# An antibody Fv on the strands and loops of a cupin barrel

The binder covers a patch of short β-strands and connecting loops on the Cupin 2 conserved barrel domain protein from Synergistales. This surface mixes acidic side chains, exposed backbone and a few hydrophobic residues.

Target sequence: MIRKFHDMTPVRRENLQGGDGGSWNRYAIAPHDDLDGSHFRMIGTIRLDPGASVGEHEHLTNEELYVIMEGEGLYTEDGVEHKVSPGDMLVLQRGHSHSIRNVGKGHLTFLAVIVD

Starting antibody Fv: VH: EVQLLESGGGLVQPGGSLRLSCAASGFTFSSNKMSWVRQAPGKGLEWVSSISVNGIHIYYADSVKGRFTISRDNSKNTLYLQMNSLRAEDTAVYYCARDYFGSGSRARSLDVWGQGTTVTVSS VL: QAVLTQPASLSASPGASASLTCTLRSGINVDPYVIYWYQQKPGSPPQYLLRYSSEYTKQQGSGVPSRFSGSKDASANAGILLISGLQSEDEADYYCMILQRNDMVFGGGTKLTVL

Predicted starting complex, target first:
């Protein structure tokens, strides 16, 4: 499967996982897409507005990867806070919780991949 | 009104067993992580165990591993703690607590506590 | 050495401020940790007050007065619960907590007396 950038229509999302503010998301594999035999559940980019966040949430049966592409973020995993910047890879295994906040002046953009 | 009510405490000899229950009401029990926290007489708080909403992810303090088993029945809105091989140092008030996983705000906050049930392990 | 150390007791006058410390053991830096705070009055279960890691990562418990606030003192390697405008009802035991992976670790507690 190939998803060209211009073929991925931006989707506005507000208060992701009960976080603050909103984002523009582009999906190669959207949530709830049925990919028979695939272990991918979501592949997309999340572009958080200044001050916006993905709220703290637990991954029960899946794992999530964030790859920071642009901006500065504050990533909290299991009660421990980390500054994150472009190139950082953030892996959350099952049974763990995380959140991420845009603390920069511009957008915070990261790749998000969910695998079960 | 959100409530947690513990039961099943009592007096037991060392090596004995007890099963604690925590009845939940006034909230969606199946959407909340739950924890047991204990407090020995005149002492501070000690975390005992936590369980995920679906019961798959379970964690224990080192002091109780292999002796205590946490479980939940979401159809009955009830949390359990099976305590085996009890020791004198397990004497405490046992609280159940809601580890509320709210939208970005209250995860692992232990925001609702029961009144506690007393376990006394005495020879 | 305990992971979290709190002074056993603290006294302060009505209307004054109290600064309750929660010191992490040597080798564990307070800076990245979210510090959770609980109040326990005699004969009652604990109640959640707030959590604090930074100005970006903080949350006040439901119904908790704004005179309760969190901060950190990096030079002391400690989380701090500040209670301003002390009232007699603030007389209680106060516990801090951190998460280490999935384990909850409590401090030993501080008994606050309001004289």
């Amino acid at each position: 499967m190939i998803r060209k950038f211009h073929d991925m229509t931006p989707v506005r999302r507000e208060n992701l996982q009960g976080g603050d503010g909103g984002s523009w998301n582009r999906y190669a594999i959207a949530p709830h897409d049925d990919l028979d035999g695939s272990h991918f559940r979501m592949i997309g980019t999340i572009r958080l507005d200044p001050g916006a966040s993905v709220g703290e949430h637990e991954h029960l049966t899946n794992e999530e990867l964030y790859v920071i592409m642009e901006g500065e973020g504050l990533y909290t995993e299991d009660g421990v806070e980390h500054k994150v910047s472009p190139g950082d890879m953030l892996v959350l295994q099952r049974g763990h919780s995380h959140s991420i906040r845009n603390v920069g002046k511009g957008h915070l953009t990261f790749l998000a991949v969910i695998v079960d | 009104e959100v409530q947690l009510l513990e039961s099943g405490g009592g007096l037991v000899q060392p090596g004995g067993s007890l099963r604690l229950s925590c009845a939940a009401s006034g909230f969606t029990f199946s959407s909340n992580k739950m924890s047991w926290v204990r407090q020995a007489p005149g002492k501070g708080l000690e975390w005992v165990s936590s369980i995920s909403v679906n019961g798959i992810h379970i964690y224990y303090a080192d002091s109780v591993k292999g002796r205590f088993t946490i479980s939940r029945d979401n159809s009955k809105n009830t949390l359990y703690l099976q305590m085996n091989s009890l020791r004198a140092e397990d004497t405490a008030v046992y609280y159940c607590a809601r580890d509320y996983f709210g939208s970005g705000s209250r995860a692992r906050s232990l925001d609702v506590w029961g009144q506690g049930t007393t376990v006394t392990v005495s020879s | 050495q305990a992971v979290l150390t709190q002074p056993a007791s603290l006294s302060a006058s009505p209307g004054a401020s109290a600064s309750l410390t929660c010191t992490l053991r040597s080798g564990i830096n307070v800076d990245p940790y979210v510090i959770y705070w609980y109040q326990q009055k005699p004969g009652s279960p604990p109640q959640y007050l707030l959590r604090y890691s930074s100005e970006y990562t903080k949350q006040q418990g439901s119904g908790v007065p704004s005179r309760f606030s969190g901060s950190k003192d990096a030079s002391a390697n400690a989380g701090i619960l500040l209670i301003s405008g002390l009232q007699s009802e603030d007389e209680a035991d106060y516990y801090c907590m951190i998460l280490q992976r999935n384990d909850m670790v409590f401090g030993g507690g501080t008994k606050l007396t309001v004289l």

All structures and binding outcomes here are computed rather than measured. Residues are numbered sequentially along each chain, not by an antibody scheme.

In the starting model, heavy-chain CDR-H2 sits over target Leu60 and Gly95, while the light chain lies along target Asp78 to Glu81. Each mutant is made from the running best, initially the starting design, and compared with it.

## The target's Val80 strand and surrounding glutamates

Mutant 1 carries light-chain Y33F and R101Y. Tyr33 in CDR-L1 rests against target Val80, and Arg101 in CDR-L3 hydrogen-bonds to target His96. Per the model, binding moves sharply downward relative to the running best. No reliable pose emerges, so the lost hydroxyl and the lost arginine both remain possible causes.

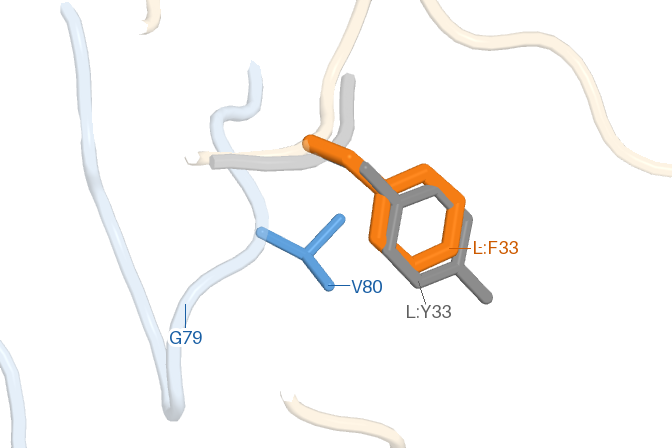
Light-chain Y33F beside target Gly79 and Val80, with the old side chain gray, the new one orange and target residues blue. Throughout, dashed lines are the polar contacts of just the one model drawn; the discussion ignores those that don't recur across predictions.

Mutant 2 combines heavy-chain K33N and A107N. Lys33 in CDR-H1 grazes target Glu58, and Ala107 in CDR-H3 lies against target Glu56. The variant is expected to fall far short of the running best, and its placement is uncertain. Removing a positive charge beside a glutamate may hurt, as may enlarging the alanine.

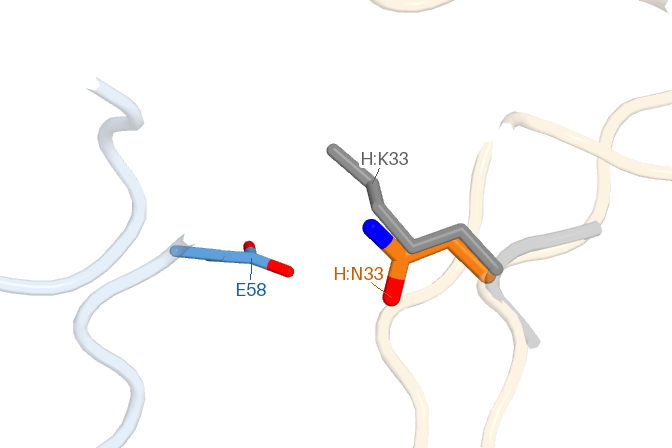
Heavy-chain K33N near target Glu58, overlaid on the earlier pose.

Mutant 3 pairs heavy-chain S52K with light-chain P32V. Ser52 in CDR-H2 brushes target Glu58 and Leu60, while Pro32 contacts target Val80 and shares a backbone hydrogen bond with target Glu81. With these introduced, predicted affinity falls steeply. The model finds no dependable arrangement; lysine may be too long, or CDR-L1 may need proline's rigidity.

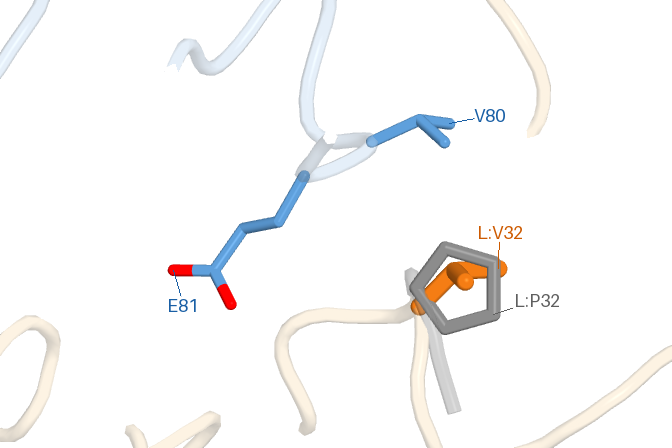
Light-chain P32V beside target Val80 and Glu81.

Mutant 4 has heavy-chain S52R, at the same lightly touching serine, and light-chain S54K, where CDR-L2 Ser54 hydrogen-bonds to target Glu81. Modelled binding moves far downward, with no trustworthy pose. Positive charges might seem suited to an acidic surface, but these long side chains may not fit where serines do.

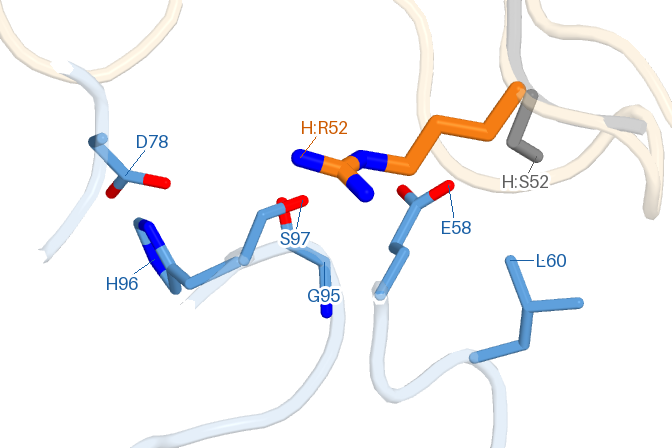
Heavy-chain S52R among target Glu58, Leu60, Asp78 and His96, overlaid on the earlier pose.

Mutant 5 brings heavy-chain G104Q and light-chain S53H. Gly104 in CDR-H3 skims target Gln17, Gly18, Gly55 and Glu56, and Ser53 hydrogen-bonds to target Glu81. The variant is expected to trail the running best by a wide margin. Its contacts are unresolved, though both substitutions add bulk and could crowd the interface.

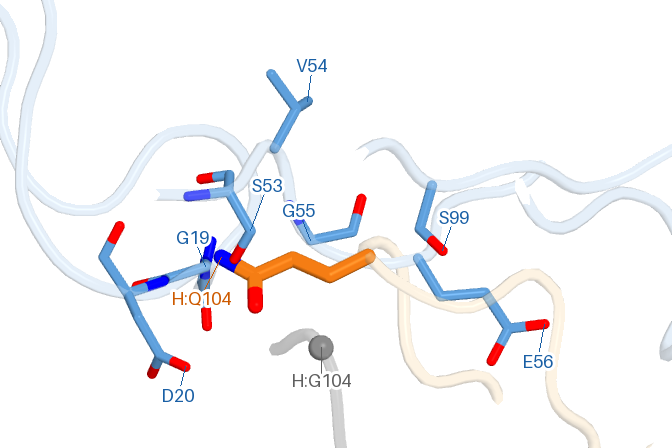
Heavy-chain G104Q near target Gly18, Gly55 and Glu56, overlaid on the earlier pose.

Mutant 6 carries light-chain S54A and R101I, replacing hydrogen-bond partners of target Glu81 and His96, respectively. Predicted affinity drops heavily, and the binder cannot be placed reliably. Neither new side chain can donate a hydrogen bond, which is a plausible cause.

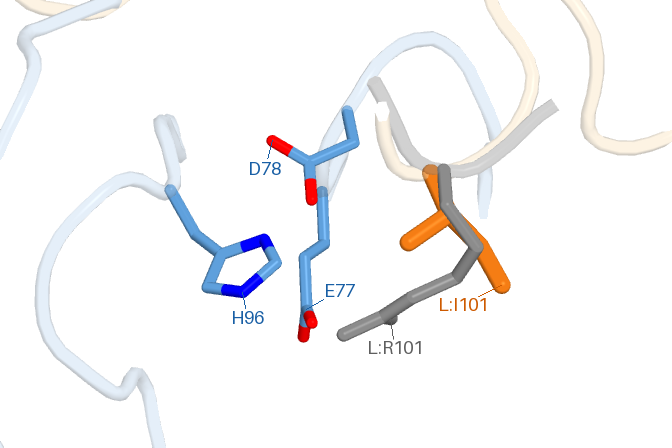
Light-chain R101I near target Glu77, Asp78 and His96, overlaid on the earlier pose.

## Around target Leu60 and His96

Mutant 7 makes heavy-chain V53F and H57T in CDR-H2. Both original residues lean on target Leu60; His57 also hydrogen-bonds to its backbone and contacts target Arg94 and Gly95. Per the model, binding moves strongly downward. The geometry is uncertain, but threonine may be too short to replace histidine, or phenylalanine too large for its site.

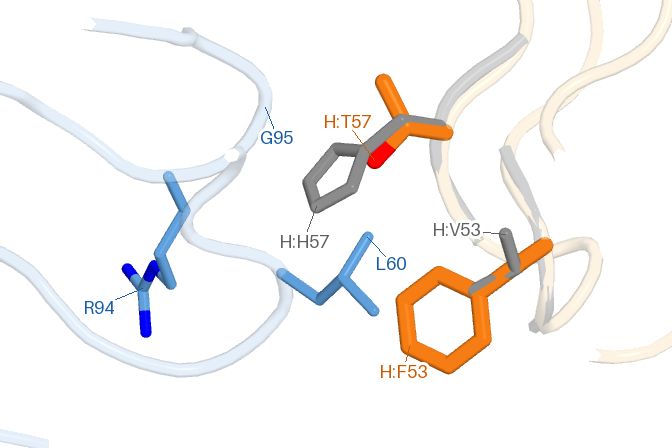
Heavy-chain H57T and V53F by target Leu60, Arg94 and Gly95, overlaid on the earlier pose.

Mutant 8 combines heavy-chain V53S and A107G, at residues resting on target Leu60 and Glu56, respectively. The variant is expected to surpass the running best, and both substitutions are carried forward. Ser53 and Gly107 now only graze those partners, so added contact does not explain the gain. Smaller residues may let the loops settle more comfortably, although neither substitution is tested alone.

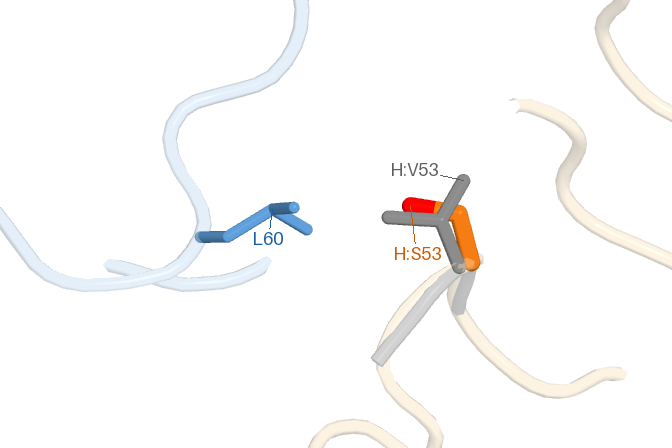
Heavy-chain V53S beside target Leu60.

Mutant 9 adds light-chain Y36A and R101W to this new running best. Tyr36 in CDR-L1 lightly touches target Gly79, and Arg101 hydrogen-bonds to target His96. Computed affinity falls sharply, leaving no credible pose. Alanine may leave a cavity among the binder's loops, and tryptophan lacks arginine's charge and flexibility.

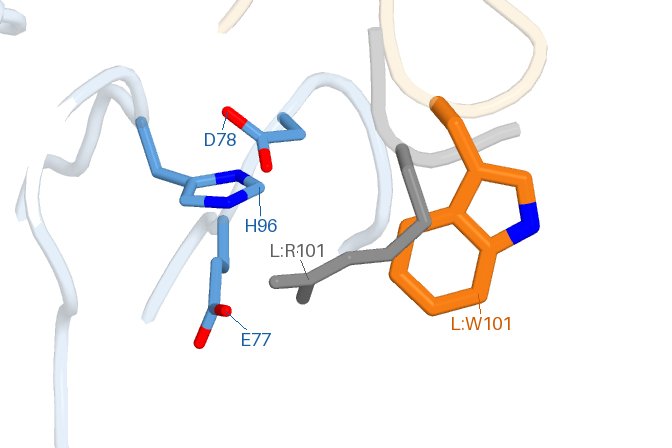
Light-chain R101W near target Glu77, Asp78 and His96.

Mutant 10 has heavy-chain N54W and S105Q. Asn54 sits against target Leu60, while Ser105 in CDR-H3 brushes target residues including Asp20, Glu56 and Arg101. Binding in the model moves far below the running best. No firm structure results, but either enlargement could obstruct a close approach.

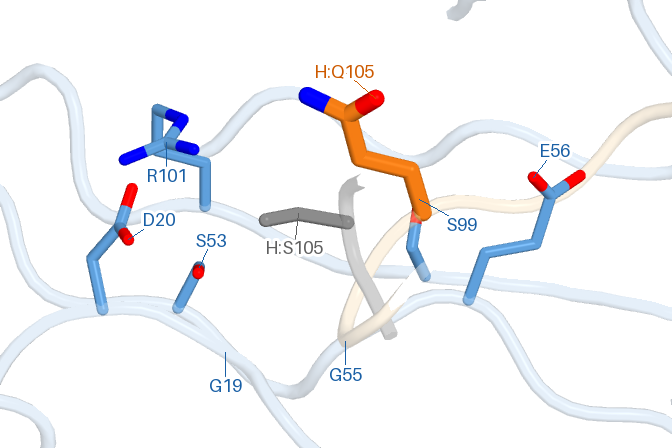
Heavy-chain S105Q near target Asp20, Glu56 and Arg101, overlaid on the earlier pose.

## The target's Asp78–Gly79 loop and its flanks

Mutant 11 carries light-chain Y36V and R51K. Tyr36 skims target Gly79, and framework Arg51 forms a salt bridge with target Glu56. The variant is expected to bind much more weakly than the running best, and its pose is unresolved. Lysine keeps the charge, so the loss may reflect arginine's reach and shape, the missing aromatic ring, or both.

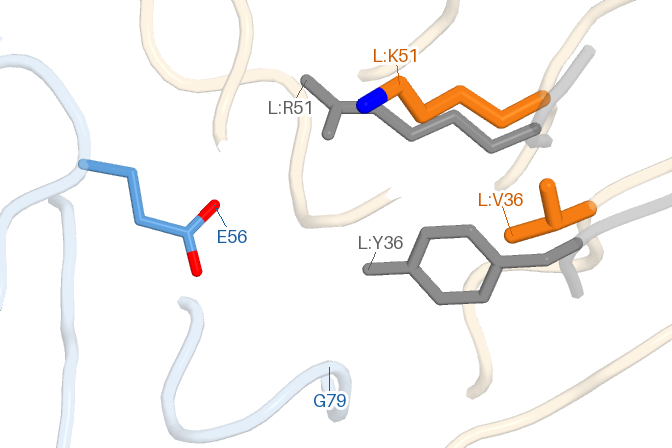
Light-chain R51K and Y36V with target Glu56 and Gly79.

Mutant 12 pairs heavy-chain G104T with light-chain L99T. Gly104 grazes target Gln17, Gly18 and Gly55, and Leu99 in CDR-L3 covers target Asp78 and Gly79. Predicted affinity falls greatly. Thr104 makes only faint contact with target Gly18, as does Thr99 with target Asp78 and Val80. Lost packing over the target's Gly79 loop is a likely contributor, though replacing glycine may also strain CDR-H3.

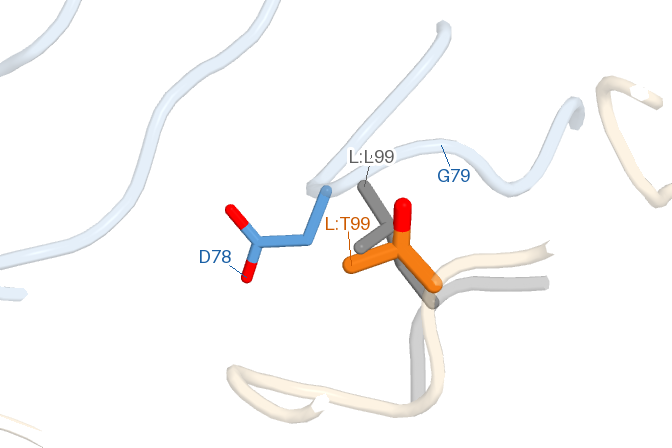
Light-chain L99T beside target Asp78 and Gly79.

Mutant 13 makes light-chain Y56F and L99P. Tyr56 in CDR-L2 lies across target Leu74, Arg101 and Val103, while Leu99 covers target Asp78 and Gly79. Modelled binding moves steeply downward, without a dependable pose. Proline could distort CDR-L3, but a role for the tyrosine hydroxyl cannot be excluded.

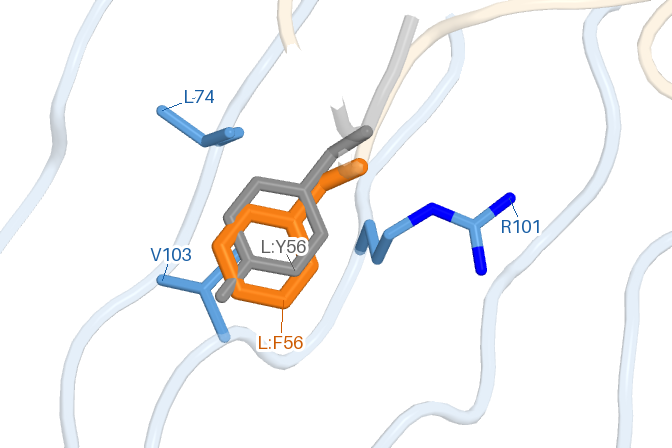
Light-chain Y56F with target Leu74, Arg101 and Val103.

Mutant 14 combines light-chain S54D and R101W, again replacing partners of target Glu81 and His96. It is expected to fall far short of the running best. New contacts cannot be assigned, but aspartate would probably repel target Glu81, and tryptophan removes a positive charge near target Asp78.

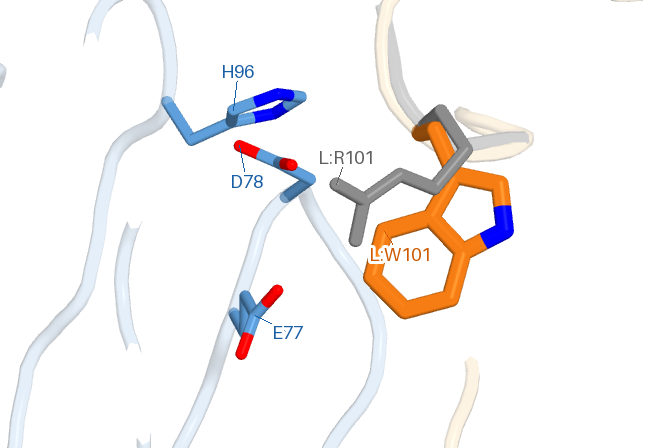
Light-chain R101W by target Glu77, Asp78 and His96, overlaid on the earlier pose.

Mutant 15 has light-chain R51Y and T57K. Arg51 pairs with target Glu56, and Thr57 in CDR-L2 hydrogen-bonds to target Glu81. Computed affinity drops sharply, and the complex is poorly defined. Tyrosine cannot keep the salt bridge, and lysine may overshoot a site suited to a short hydroxyl side chain.

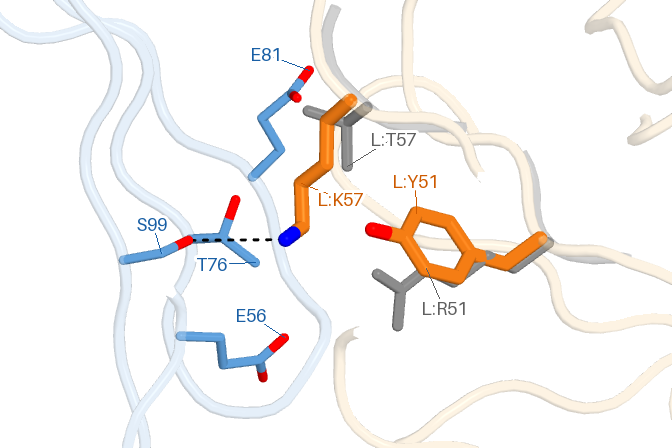
Light-chain T57K and R51Y among target Glu56, Thr76, Glu81 and Ser99.

Mutant 16 pairs heavy-chain Y100N with light-chain L99F. Tyr100 in CDR-H3 has no persistent target contact, and Leu99 covers target Asp78 and Gly79. Per the model, binding moves upward, and both substitutions join the running best. Asn100 likewise makes no lasting contact, while Phe99 lies on target Gly79. Glycine leaves its backbone exposed, which may suit a flat ring, but an indirect benefit from Asn100 is also possible.

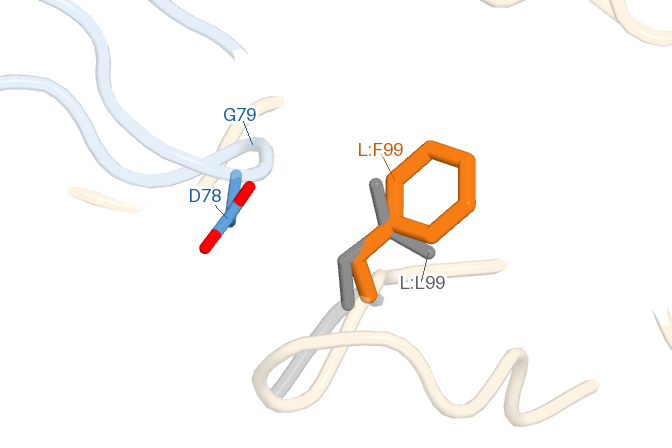
Light-chain L99F beside target Asp78 and Gly79.

Mutant 17 carries light-chain Y56V and R101H. Tyr56 spans target Leu74, Arg101 and Val103, with a backbone hydrogen bond to that arginine. Light-chain Arg101 by now only brushes target Asp78 and His96. Predicted affinity falls steeply. Val56 retains packing against target Arg101 alone, and His101 grazes target Asp78. Light-chain Ser54 loses its hydrogen bond to target Glu81, while heavy-chain Arg108 gains a backbone hydrogen bond to target Glu56. A loosened CDR-L2 may account for the decline, although the histidine could contribute.

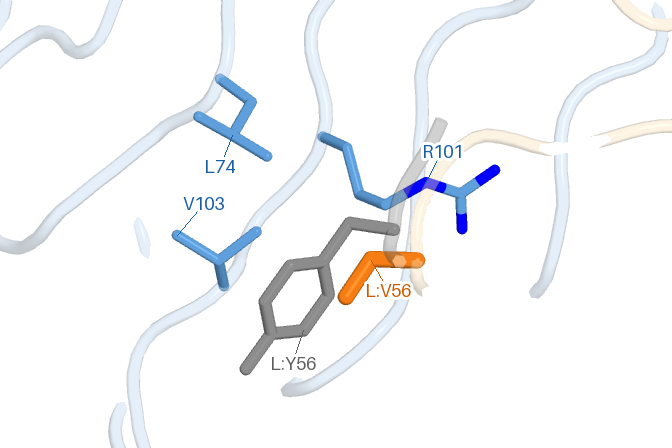
Light-chain Y56V with target Leu74, Arg101 and Val103.

## The whole interface

The overall best is mutant 16, which carries heavy-chain V53S, Y100N and A107G with light-chain L99F. It is predicted to bind far better than the starting design, and its interface is modelled with confidence.

Final sequence: VH: EVQLLESGGGLVQPGGSLRLSCAASGFTFSSNKMSWVRQAPGKGLEWVSSISSNGIHIYYADSVKGRFTISRDNSKNTLYLQMNSLRAEDTAVYYCARDNFGSGSRGRSLDVWGQGTTVTVSS VL: QAVLTQPASLSASPGASASLTCTLRSGINVDPYVIYWYQQKPGSPPQYLLRYSSEYTKQQGSGVPSRFSGSKDASANAGILLISGLQSEDEADYYCMIFQRNDMVFGGGTKLTVL

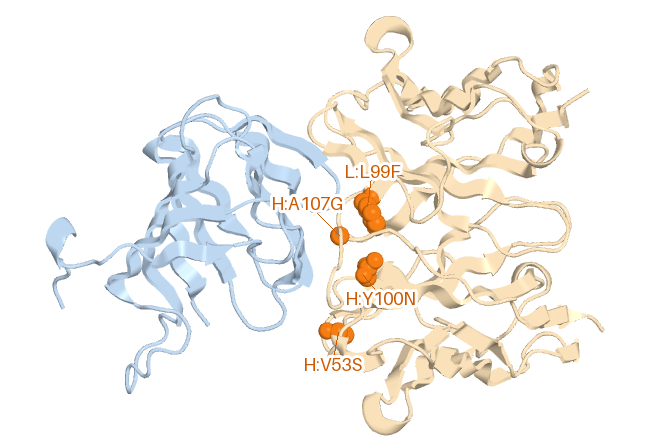
The final complex, with the target pale blue, the binder pale orange and side chains that differ from the start as orange spheres.

On the light chain, the predictions favor short hydroxyl side chains at Ser53, Ser54 and Thr57, gathered around target Glu81. Light-chain Pro32 and Val34 pair with the target backbone on either side of Val80. Aromatic rings supply packing: light-chain Tyr33 on target Val80, Phe99 on target Gly79, and Tyr56 across target Leu74, Arg101 and Val103.

On the heavy chain, the favored design keeps Asn54 and His57 against target Leu60, with His57 and Tyr59 hydrogen-bonding to target backbone. In the final model, heavy-chain Lys33 forms a salt bridge with target Glu58, and heavy-chain Phe101 rests on target Glu56, His57, Glu58 and Ser97.

Because substitutions come in pairs, advice on single positions is inferred. The predictions favor small residues at heavy-chain 52, 53, 104, 105 and 107. They also favor keeping light-chain Tyr36, Arg51 and Arg101, although these are not among the main final contacts. They argue against adding bulk where the heavy-chain loops approach the target, against threonine or proline at light-chain 99, and against charged replacements of either sign for the hydroxyls around target Glu81.